Side-chain replacements in an antibody Fv against a LITAF domain-containing protein

The target is a bacterial LITAF domain-containing protein: MGPQTLFFNRNSFLPFLMMNEIQAAEKLQQFAVDKELPFRETALFGVKCPYCGKSDRIRTLEHPEELKDRFTAEEMKRYSALWMTVAPCGEFLGICKFCLNIIKLLENRRRAEAL

The starting Fv, numbered sequentially along each chain, is: VH: QVQLQESGPGLVAPSQSLSITCTVSGFSLTDYDVNWVRQPPGKGLEWLGMIDDDGYKEYNSALKSRLSISKDNSKSQVFLKMNSLHTDDTARYYCARESRASLGYWGQGTTVTVSS VL: DIVLTQSPASLSASVGETVTITCRASGNVNNILAWYQQKQGKSPQLLVYYANNLADGVPSRFSGSGSGTQYSLKINSLQPDDFGSYYCQHLYGGKGTFGGGTKLEIK

Folding the sequences together gives this model.
């Protein structure tokens, strides 16, 4: 389902009156590139990117709580909102170093899944 | 201040090997990737390869059999080696720091001339 | 390797004009595309990263756009200082490739 406005189709008008997961991931990706996230140096060993197929190139994206002293309040509000839209159930997120796609990390970050 | 400086041999004979050292300052090689780029006289830029913060390497496929990139994190140095030189390898050689999916900081480059 | 086809190869324009340079990729580079300016005898300088983000200190008359396999650099209100060579580059998948370059000459 694509992006939605207040003019959501029909009476099936959905809780996504703002952004869907894919739109939020695109904006999260742009934020991460601009802010040079993640700050972590180490890619996840043995984890293959579901988009570009490269192994050992996914890094865990820092949860908003890990960054609260690094950015302005407005930046943190935006990062938190995007993060929660992509990972509403508390999933870990990663980013591939080589293709920059945002990735869900499952099984305590041992498995990568496309959005 | 982020700085990169290339140091190379200047003149090299054909069939020999080229070695260039990129010395960096203002950042750690454990935090950032370094790319190598060359430019023959009067021609465009050609990407040679990269070494990432973890030591992972990628090379230009056309040159891969002749290229080797390595680094010494403790000395803040990145090394480019190219074997079996031809006169076509005459170029200005650059190292550049990668961030934000782009090459934001470049050295001044060092000219290498391959001539008998 | 992904090939970048840059056009035009050369371009003459007058001060005050708007020019556009294009870069076509042989495969999707997922916006991992940058633009560089190179003045004669100097190292390249980053203008645009991630398709449409201006590098620090770059005037707002420069803009990047595009996605997938089609990208453009636009220069509004061309200034004398803008002459030189321009290159696109991708870094998708850990490999890089440069476009063939565009030489911009002021009439």
């Amino acid at each position: 389902m694509g992006p939605q406005t207040l003019f959501f189709n029909r009476n099936s008008f959905l809780p996504f009156l703002m952004m869907n997961e894919i739109q939020a991931a695109e904006k999260l990706q742009q934020f991460a590139v601009d802010k040079e996230l993640p700050f972590r140096e180490t890619a996840l060993f043995g984890v293959k990117c579901p988009y570009c197929g490269k192994s050992d190139r996914i890094r865990t994206l820092e949860h908003p709580e890990e960054l609260k002293d690094r950015f302005t309040a407005e930046e943190m509000k935006r990062y938190s909102a995007l993060w929660m839209t992509v990972a509403p159930c508390g999933e870990f997120l990663g980013i591939c170093k080589f293709c920059l796609n945002i990735i869900k990390l499952l099984e305590n970050r041992r498995r990568a899944e496309a959005l | 201040q982020v700085q990169l400086q290339e140091s190379g041999p200047g003149l090299v004979a054909p069939s020999q090997s080229l070695s260039i050292t990129c010395t960096v300052s203002g950042f750690s090689l454990t935090d950032y990737d370094v790319n190598w780029v060359r430019q023959p006289p009067g021609k465009g830029l050609e990407w040679l390869g990269m070494i990432d913060d973890d030591g992972y390497k990628e090379y230009n496929s056309a040159l891969k059999s002749r290229l080797s990139i390595s680094k010494d994190n403790s000395k803040s140095q990145v090394f480019l080696k190219m074997n079996s030189l031809h006169t076509d390898d005459t170029a200005r050689y650059y190292c550049a720091r990668e961030s934000r999916a782009s090459l934001g900081y470049w050295g001044q480059g060092t000219t290498v001339t391959v001539s008998s | 390797d992904i090939v970048l086809t840059q056009s035009p190869a050369s371009l003459s324009a007058s001060v005050g004009e708007t020019v556009t340079i294009t870069c076509r990729a042989s495969g999707n580079v997922n916006n991992i595309l940058a633009w560089y300016q190179q003045k004669q005898g100097k190292s390249p300088q980053l203008l645009v990263y991630y398709a449409n983000n201006l590098a620090d200190g770059v005037p707002s008359r420069f803009s990047g756009s595009g996605s997938g396999t089609q990208y453009s650099l636009k220069i509004n209100s061309l200034q004398p200082d803008d002459f030189g060579s321009y290159y696109c580059q991708h870094l998708y998948g850990g490999k890089g490739t440069f476009g063939g370059g565009t030489k911009l000459e002021i009439k």

All structures and binding changes described here are computed predictions, not measurements.

Mutant 1 combines VH Asp52Glu, VL Asn30Arg and VL Gly94Asn. Initially, VH Asp52 forms salt bridges with target Arg57 and Lys97, VL Asn30 hydrogen-bonds to the backbone of target Cys99, and VL Gly94 grazes target Phe98. The replacements are expected to weaken the complex greatly, and the starting design stands. No reliable bound structure emerges, and the loss cannot be assigned to any one replacement.

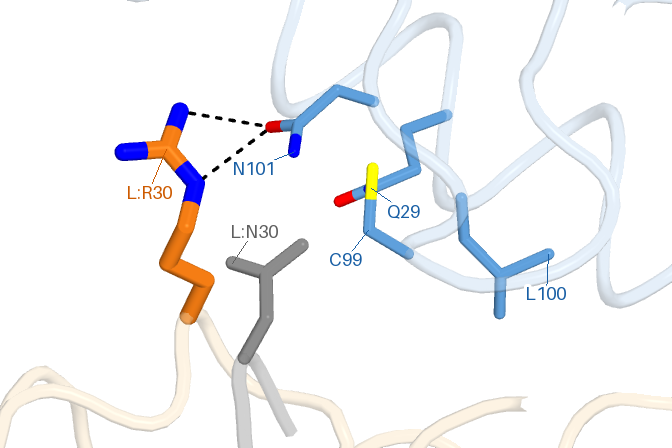
VL Asn30Arg, with the old side chain in gray, the new in orange, and target Gln29, Cys99, Leu100 and Asn101 in blue. The close-ups each come from a single predicted structure, whose polar contacts are dashed; the text goes by what most predictions agree on, which may be fewer bonds.

Mutant 2 carries VL Tyr49Arg. This framework tyrosine rests against target Val33 and hydrogen-bonds to target Asp34. The variant is predicted to be strongly affinity-lowering and is dropped. Its binding geometry is uncertain. Although arginine could in principle pair with the aspartate, it is probably a poor substitute for a ring beside valine.

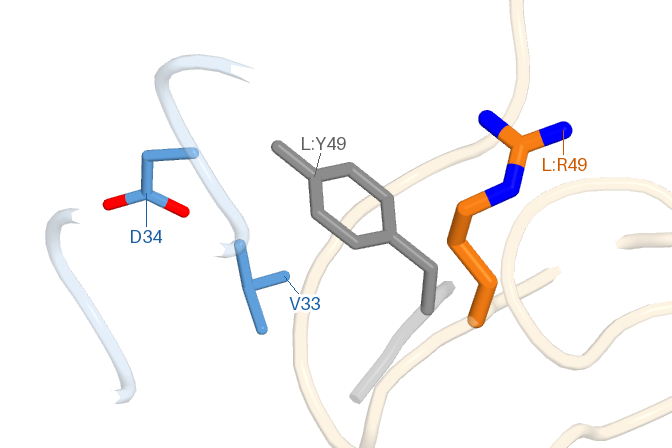
VL Tyr49Arg with target Val33 and Asp34.

Mutant 3 combines VH Asp52Glu, VL Ile32Asn and VL Gly93Lys. The aspartate bridges target Arg57 and Lys97, the isoleucine lies against target Cys99 and Leu100, and the glycine shares a main-chain hydrogen bond with target Phe98. Carrying these replacements, the modelled complex appears far less stable than the starting design, which is retained. No dependable structure results. VH Asp52Glu is shared with mutant 1 and is therefore suspect, but neither mutant isolates it.

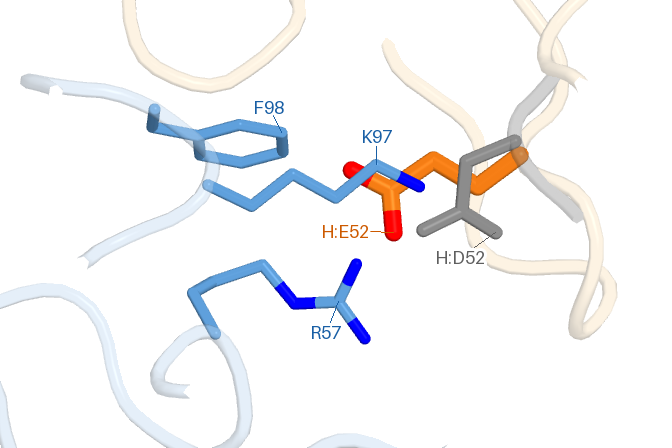
VH Asp52Glu, laid onto the earlier design's pose, with target Arg57, Lys97 and Phe98.

Mutant 4 carries VL Ile32Phe, changing only the CDR-L1 residue that contacts target Cys99 and Leu100. Incorporating it is predicted to reduce affinity sharply, so isoleucine stays. The mutant cannot be placed on the target with confidence. Since both side chains are nonpolar, the likely difficulty is the bulk and rigidity of the ring.

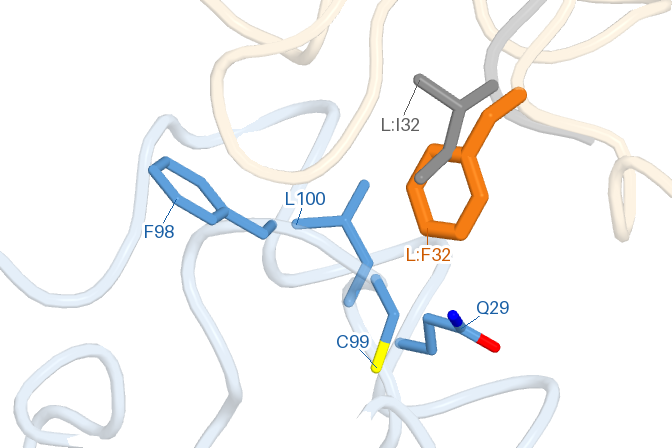
VL Ile32Phe, laid onto the earlier design's pose, with target Gln29, Phe98, Cys99 and Leu100.

Mutant 5 carries VH Asp33Glu, in CDR-H1, where the aspartate forms a salt bridge with target Lys97. The replacement is expected to strengthen the complex, and this becomes the best design so far. Glutamate makes the same salt bridge. Its extra methylene may let the carboxylate sit more comfortably, but the contacts alone do not explain the gain.

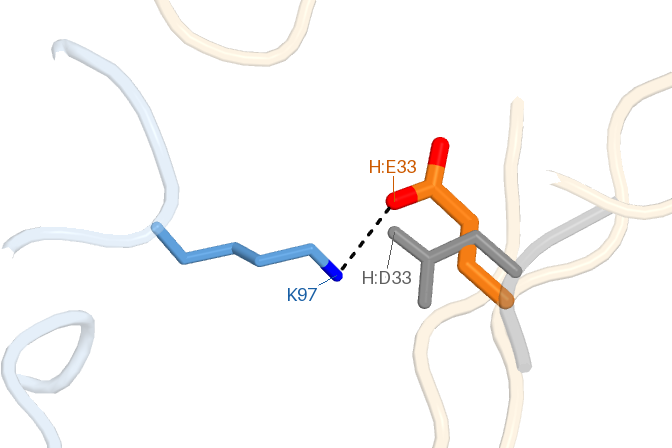
VH Asp33Glu with target Lys97.

Mutant 6 combines the reversion VH Glu33Asp with VH Glu58Asp and VL Gly94Asn. VH Glu33 pairs with target Lys97, while VH Glu58 pairs with target Lys54 and leans on target Phe98, which VL Gly94 only brushes. The variant is computed to be strongly affinity-lowering and is set aside. VH Asp33 keeps the salt bridge and VL Asn94 meets target Phe98, but VH Asp58 holds no lasting contact. The shorter acid probably cannot reach target Lys54, although the other replacements may share the cost.

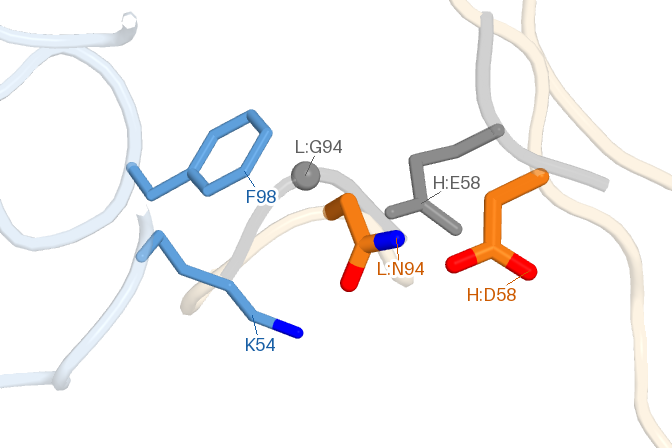
VH Glu58Asp and VL Gly94Asn with target Lys54 and Phe98.

Mutant 7 carries VL Tyr50Trp. This CDR-L2 tyrosine hydrogen-bonds to target Gln29 and covers target Gln29, Gln30, Val33 and Leu100. With tryptophan, the modelled complex appears about as stable as the best design so far, and tyrosine is kept. The indole contacts target Gln29, Val33 and Leu100 without the hydrogen bond, which suggests that this bond is dispensable.

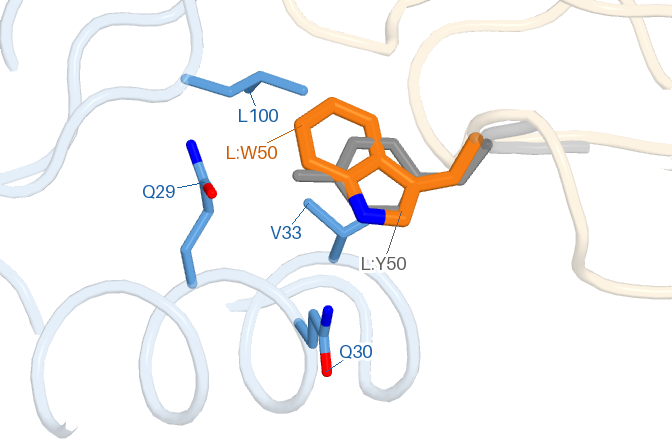
VL Tyr50Trp with target Gln29, Gln30, Val33 and Leu100.

Mutant 8 carries VL Tyr92Lys, in CDR-L3, where the ring sits against target Cys99. Incorporating it is predicted to boost affinity, and it joins VH Glu33 in the best design so far. Lysine hydrogen-bonds to the backbone of target Lys97 and lies along target Leu100. Meanwhile VH Tyr56 leaves target Phe98, and VL Asn30 and VL Ile32 lose their contacts with target Cys99. A flexible chain with a polar tip apparently suits this target loop well enough to outweigh those losses.

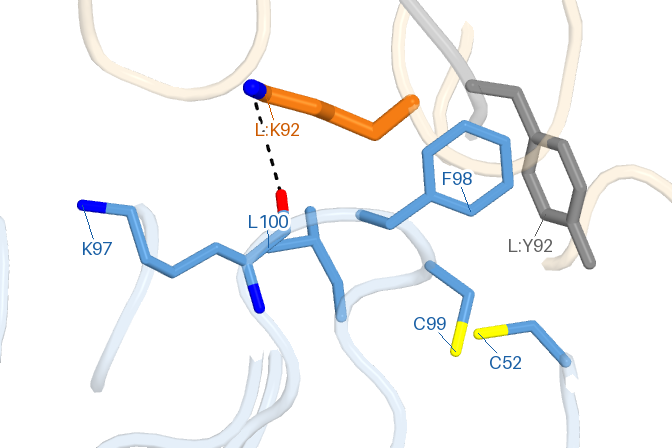
VL Tyr92Lys with target Cys52, Lys97, Phe98, Cys99 and Leu100.

Mutant 9 carries the reversion VH Glu33Asp alone. In the best design so far, this glutamate no longer has a persistent partner on the target. Shortening it is expected to weaken the complex greatly, so glutamate remains. Yet aspartate restores the salt bridge with target Lys97. The preference agrees with mutant 5 and is again unexplained by the contacts: an added salt bridge need not improve a design.

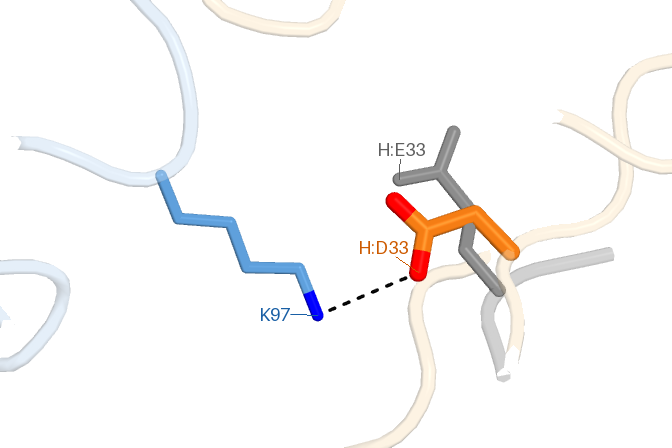
VH Glu33Asp with target Lys97.

Mutant 10 carries VL Lys92Phe, replacing the side chain that bonds to the backbone of target Lys97 and touches target Leu100. The variant is predicted to be affinity-lowering, and lysine is retained. Phenylalanine settles on target Cys99, as tyrosine did. Earlier contacts return (VH Glu33 with target Lys97, VH Tyr56 with target Phe98, VL Asn30 with target Cys99), while VH Asp53 loses its salt bridge to target Lys97. The ring seems to encourage the earlier, less favorable arrangement.

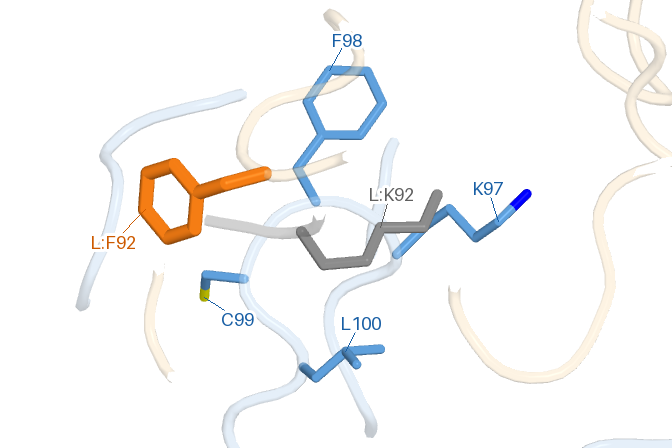
VL Lys92Phe with target Lys97, Phe98, Cys99 and Leu100.

Mutant 11 combines VH Tyr56Val, VL Tyr50Arg and VL Gly94Ala. VH Tyr56 lies against target Arg57, VL Tyr50 engages target Gln29, Gln30 and Val33, and VL Gly94 skims target Phe98. With these replacements, the computed complex appears far less stable than the best design so far, and none is kept. No trustworthy structure is available. Lost aromatic surface or a new charge beside target Val33 could be responsible, but the effects cannot be separated.

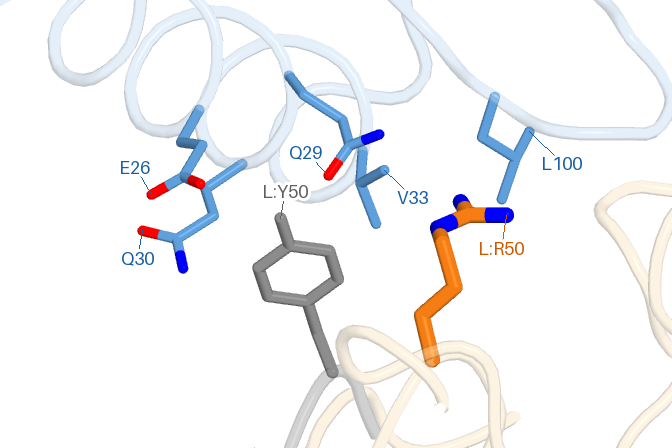
VL Tyr50Arg with target Glu26, Gln29, Gln30, Val33 and Leu100.

Mutant 12 carries VH Asp53Tyr, at a CDR-H2 aspartate paired with target Lys97. Incorporating it is predicted to reduce affinity steeply, and the mutant is dropped. The Fv shifts, with the tyrosine resting on target Thr42 and hydrogen-bonding to the backbone of target Ala43. VH Tyr32, VH Glu33 and VH Tyr56 gain contacts, but VH Glu58 parts from target Phe98, and VH Arg100 from target Val33 and the backbone of target Asp34. The shift probably costs more than the new contacts repay.

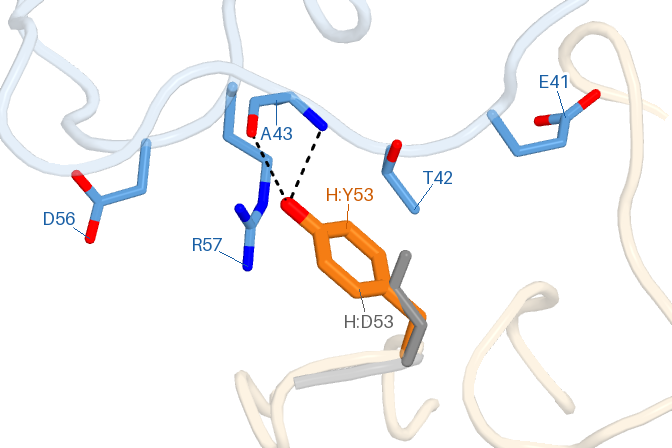
VH Asp53Tyr, with the old binder laid onto the new pose, beside target Glu41, Thr42, Ala43, Asp56 and Arg57.

Mutant 13 combines VH Asp54Trp, VH Arg100Ile and VL Tyr49Phe. The aspartate pairs with target Arg57, and the tyrosine hydrogen-bonds to target Asp34. The arginine touches target Val33, bonds to the backbone of target Asp34 and pairs with target Glu36. The replacements are expected to weaken the complex severely and are not adopted. No convincing bound arrangement is found. Each removes a polar group that had a partner, so any or all may contribute.

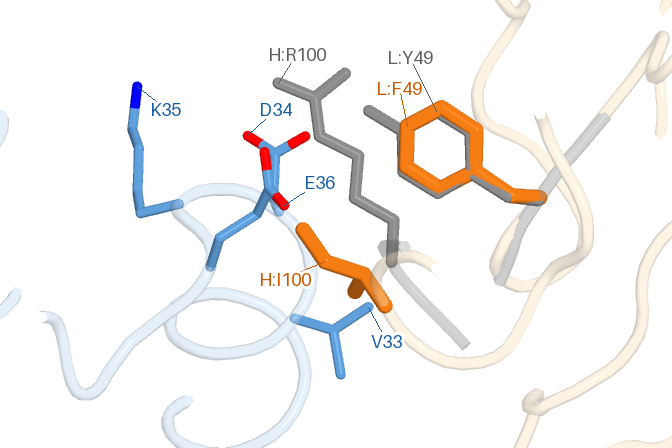
VH Arg100Ile and VL Tyr49Phe, laid onto the earlier design's pose, with target Val33, Asp34, Lys35 and Glu36.

Mutant 14 combines VH Asp53Tyr, VL Tyr50Leu and VL Gly93Gln. The aspartate pairs with target Lys97, VL Tyr50 engages target Gln29, Gln30 and Val33, and the glycine bonds to target Phe98 through the main chain. The variant is predicted to be affinity-enhancing and becomes the best design so far. VH Tyr53 now hydrogen-bonds to target Glu41 and Arg59 and lies against target Glu41 and Lys97. VL Leu50 covers target Val33 and Asp34, while VL Gln93 bonds to target Arg57 and touches target Lys97 and Phe98. Elsewhere, VL Asn30 reaches the backbone of target Glu26 and VH Tyr56 regains target Phe98, though VH Arg100 loses its polar links to target Asp34 and Glu36. Because VH Asp53Tyr alone is strongly unfavorable, one or both VL replacements probably allow its ring to seat differently.

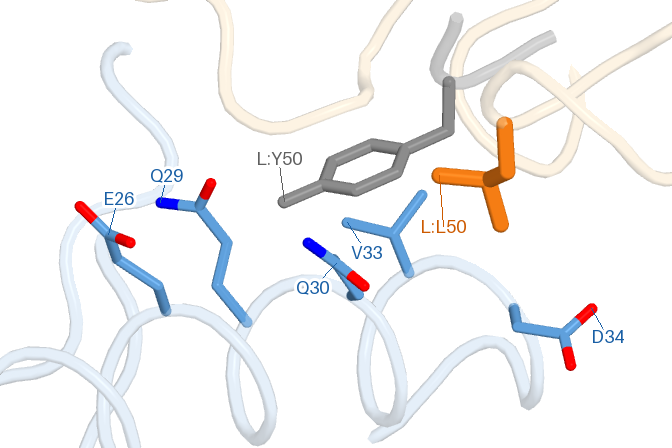
VL Tyr50Leu with target Glu26, Gln29, Gln30, Val33 and Asp34.

Mutant 15 carries VL Lys92His. The lysine now runs alongside target Cys99 and Leu100. With histidine, the modelled complex appears far less stable than the best design so far, and lysine stays. Histidine finds no steady partner, and VH Tyr53 loses target Glu41 and Arg59, despite new contacts by VH Glu33, VH Met50 and VH Tyr56. The long, flexible lysine may help set the orientation of the whole Fv.

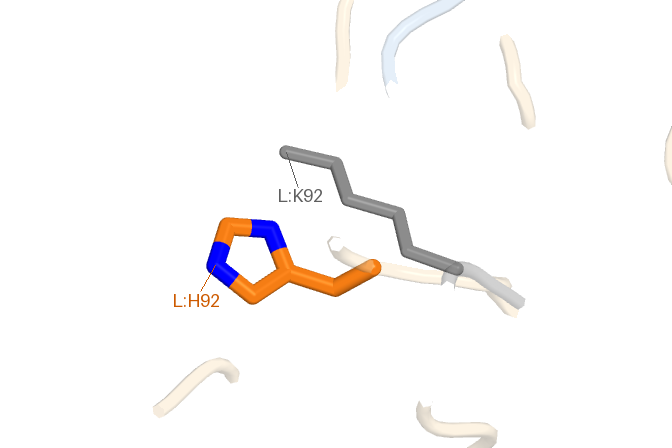
VL Lys92His, with the old binder laid onto the new pose and no target residue near enough to draw.

Mutant 16 carries VH Tyr32Leu, at a CDR-H1 tyrosine that scarcely reaches target Glu36. Incorporating it is not expected to alter affinity appreciably, and tyrosine is kept. Leucine makes no sustained contact, consistent with a peripheral position that contributes little.

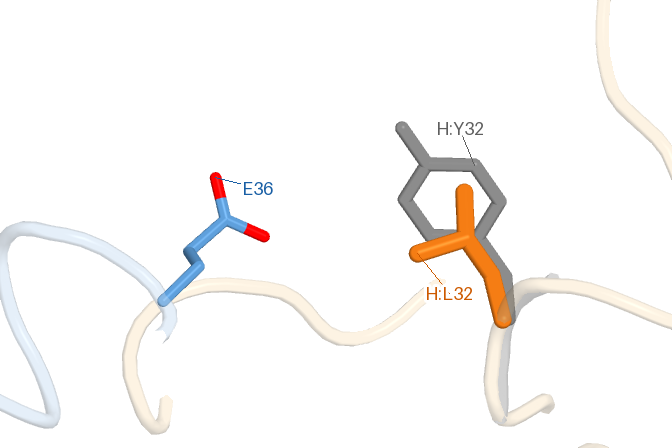
VH Tyr32Leu with target Glu36.

Mutant 17 carries VL Ile32Leu. In the best design so far, this isoleucine rests on target Val33. The replacement is expected to leave the complex essentially unchanged and is not carried forward. Leucine makes the same contact, presumably because it preserves the size and aliphatic character that phenylalanine and asparagine do not.

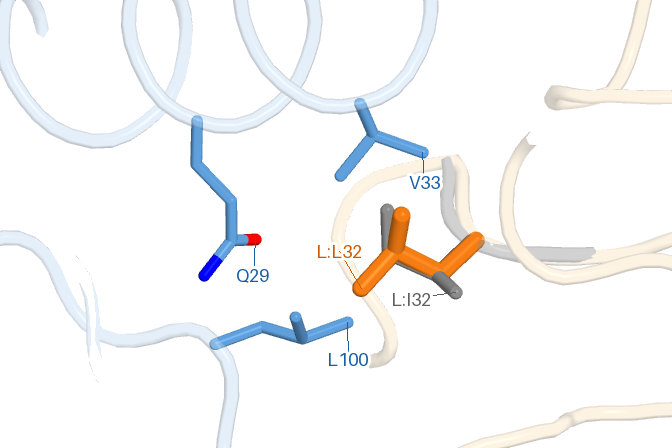
VL Ile32Leu with target Gln29, Val33 and Leu100.

Mutant 18 carries VH Ser99Ile, at a CDR-H3 serine in glancing contact with target Glu36. The variant is computed to be affinity-preserving, and serine is retained. Isoleucine lies against target Glu36, and VH Arg100 recovers its salt bridge to that residue and its bond to the backbone of target Asp34. Why these additions bring no clear gain is not evident from the contacts.

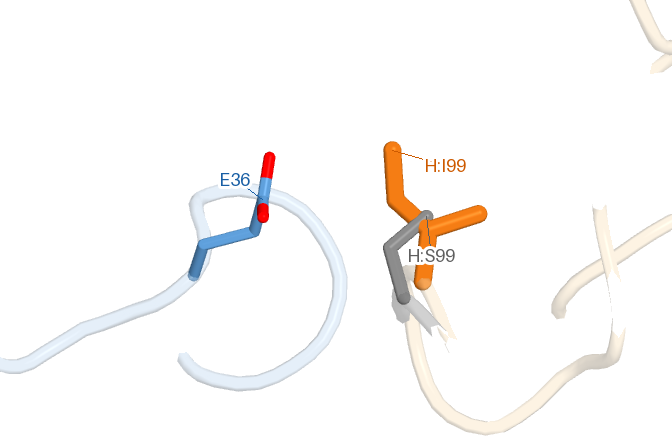
VH Ser99Ile with target Glu36.

The best design overall is mutant 14, which is predicted to bind far better than the starting Fv. It carries VH Asp33Glu, VH Asp53Tyr, VL Tyr50Leu, VL Tyr92Lys and VL Gly93Gln, and its interface is modelled with confidence.

Its sequence is: VH: QVQLQESGPGLVAPSQSLSITCTVSGFSLTDYEVNWVRQPPGKGLEWLGMIDYDGYKEYNSALKSRLSISKDNSKSQVFLKMNSLHTDDTARYYCARESRASLGYWGQGTTVTVSS VL: DIVLTQSPASLSASVGETVTITCRASGNVNNILAWYQQKQGKSPQLLVYLANNLADGVPSRFSGSGSGTQYSLKINSLQPDDFGSYYCQHLKQGKGTFGGGTKLEIK

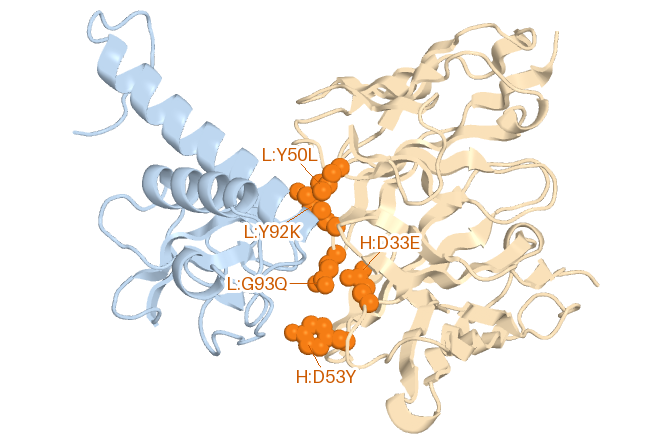
The whole final complex, with the target in pale blue, the binder in pale orange and the side chains that differ from the start as orange spheres.

The predictions favor a binder that meets the target's basic patch (Lys54, Arg57, Arg59 and Lys97) with acids at VH Asp52, VH Asp54 and VH Glu58, while VH Tyr56 lays a ring against target Arg57 and Phe98. The target helix bearing Glu26 to Asp34 is met by hydrogen bonds from VL Asn28 and VL Asn30 and by medium-sized aliphatic side chains at VL 32 and VL 50, with VH Arg100 extending across to target Glu36. Most of these assignments rest on modelled contacts or combined replacements. The clearest individual gains come from glutamate over aspartate at VH 33, and from lysine over ring-bearing residues at VL 92, beside target Cys99 and Leu100. VH Tyr53 is favored in the company of VL Leu50 and VL Gln93, but not alone.

The predictions disfavor arginine at VL 49 and phenylalanine at VL 32, as well as the combinations tried that resize or remove the acids at VH 52, 54 and 58, or replace VH Tyr56 or VH Arg100. Leucine at VH 32 or VL 32 and isoleucine at VH 99 are tolerated without benefit. Added contacts are an unreliable guide throughout, and each replacement is best judged together with the rest of the interface.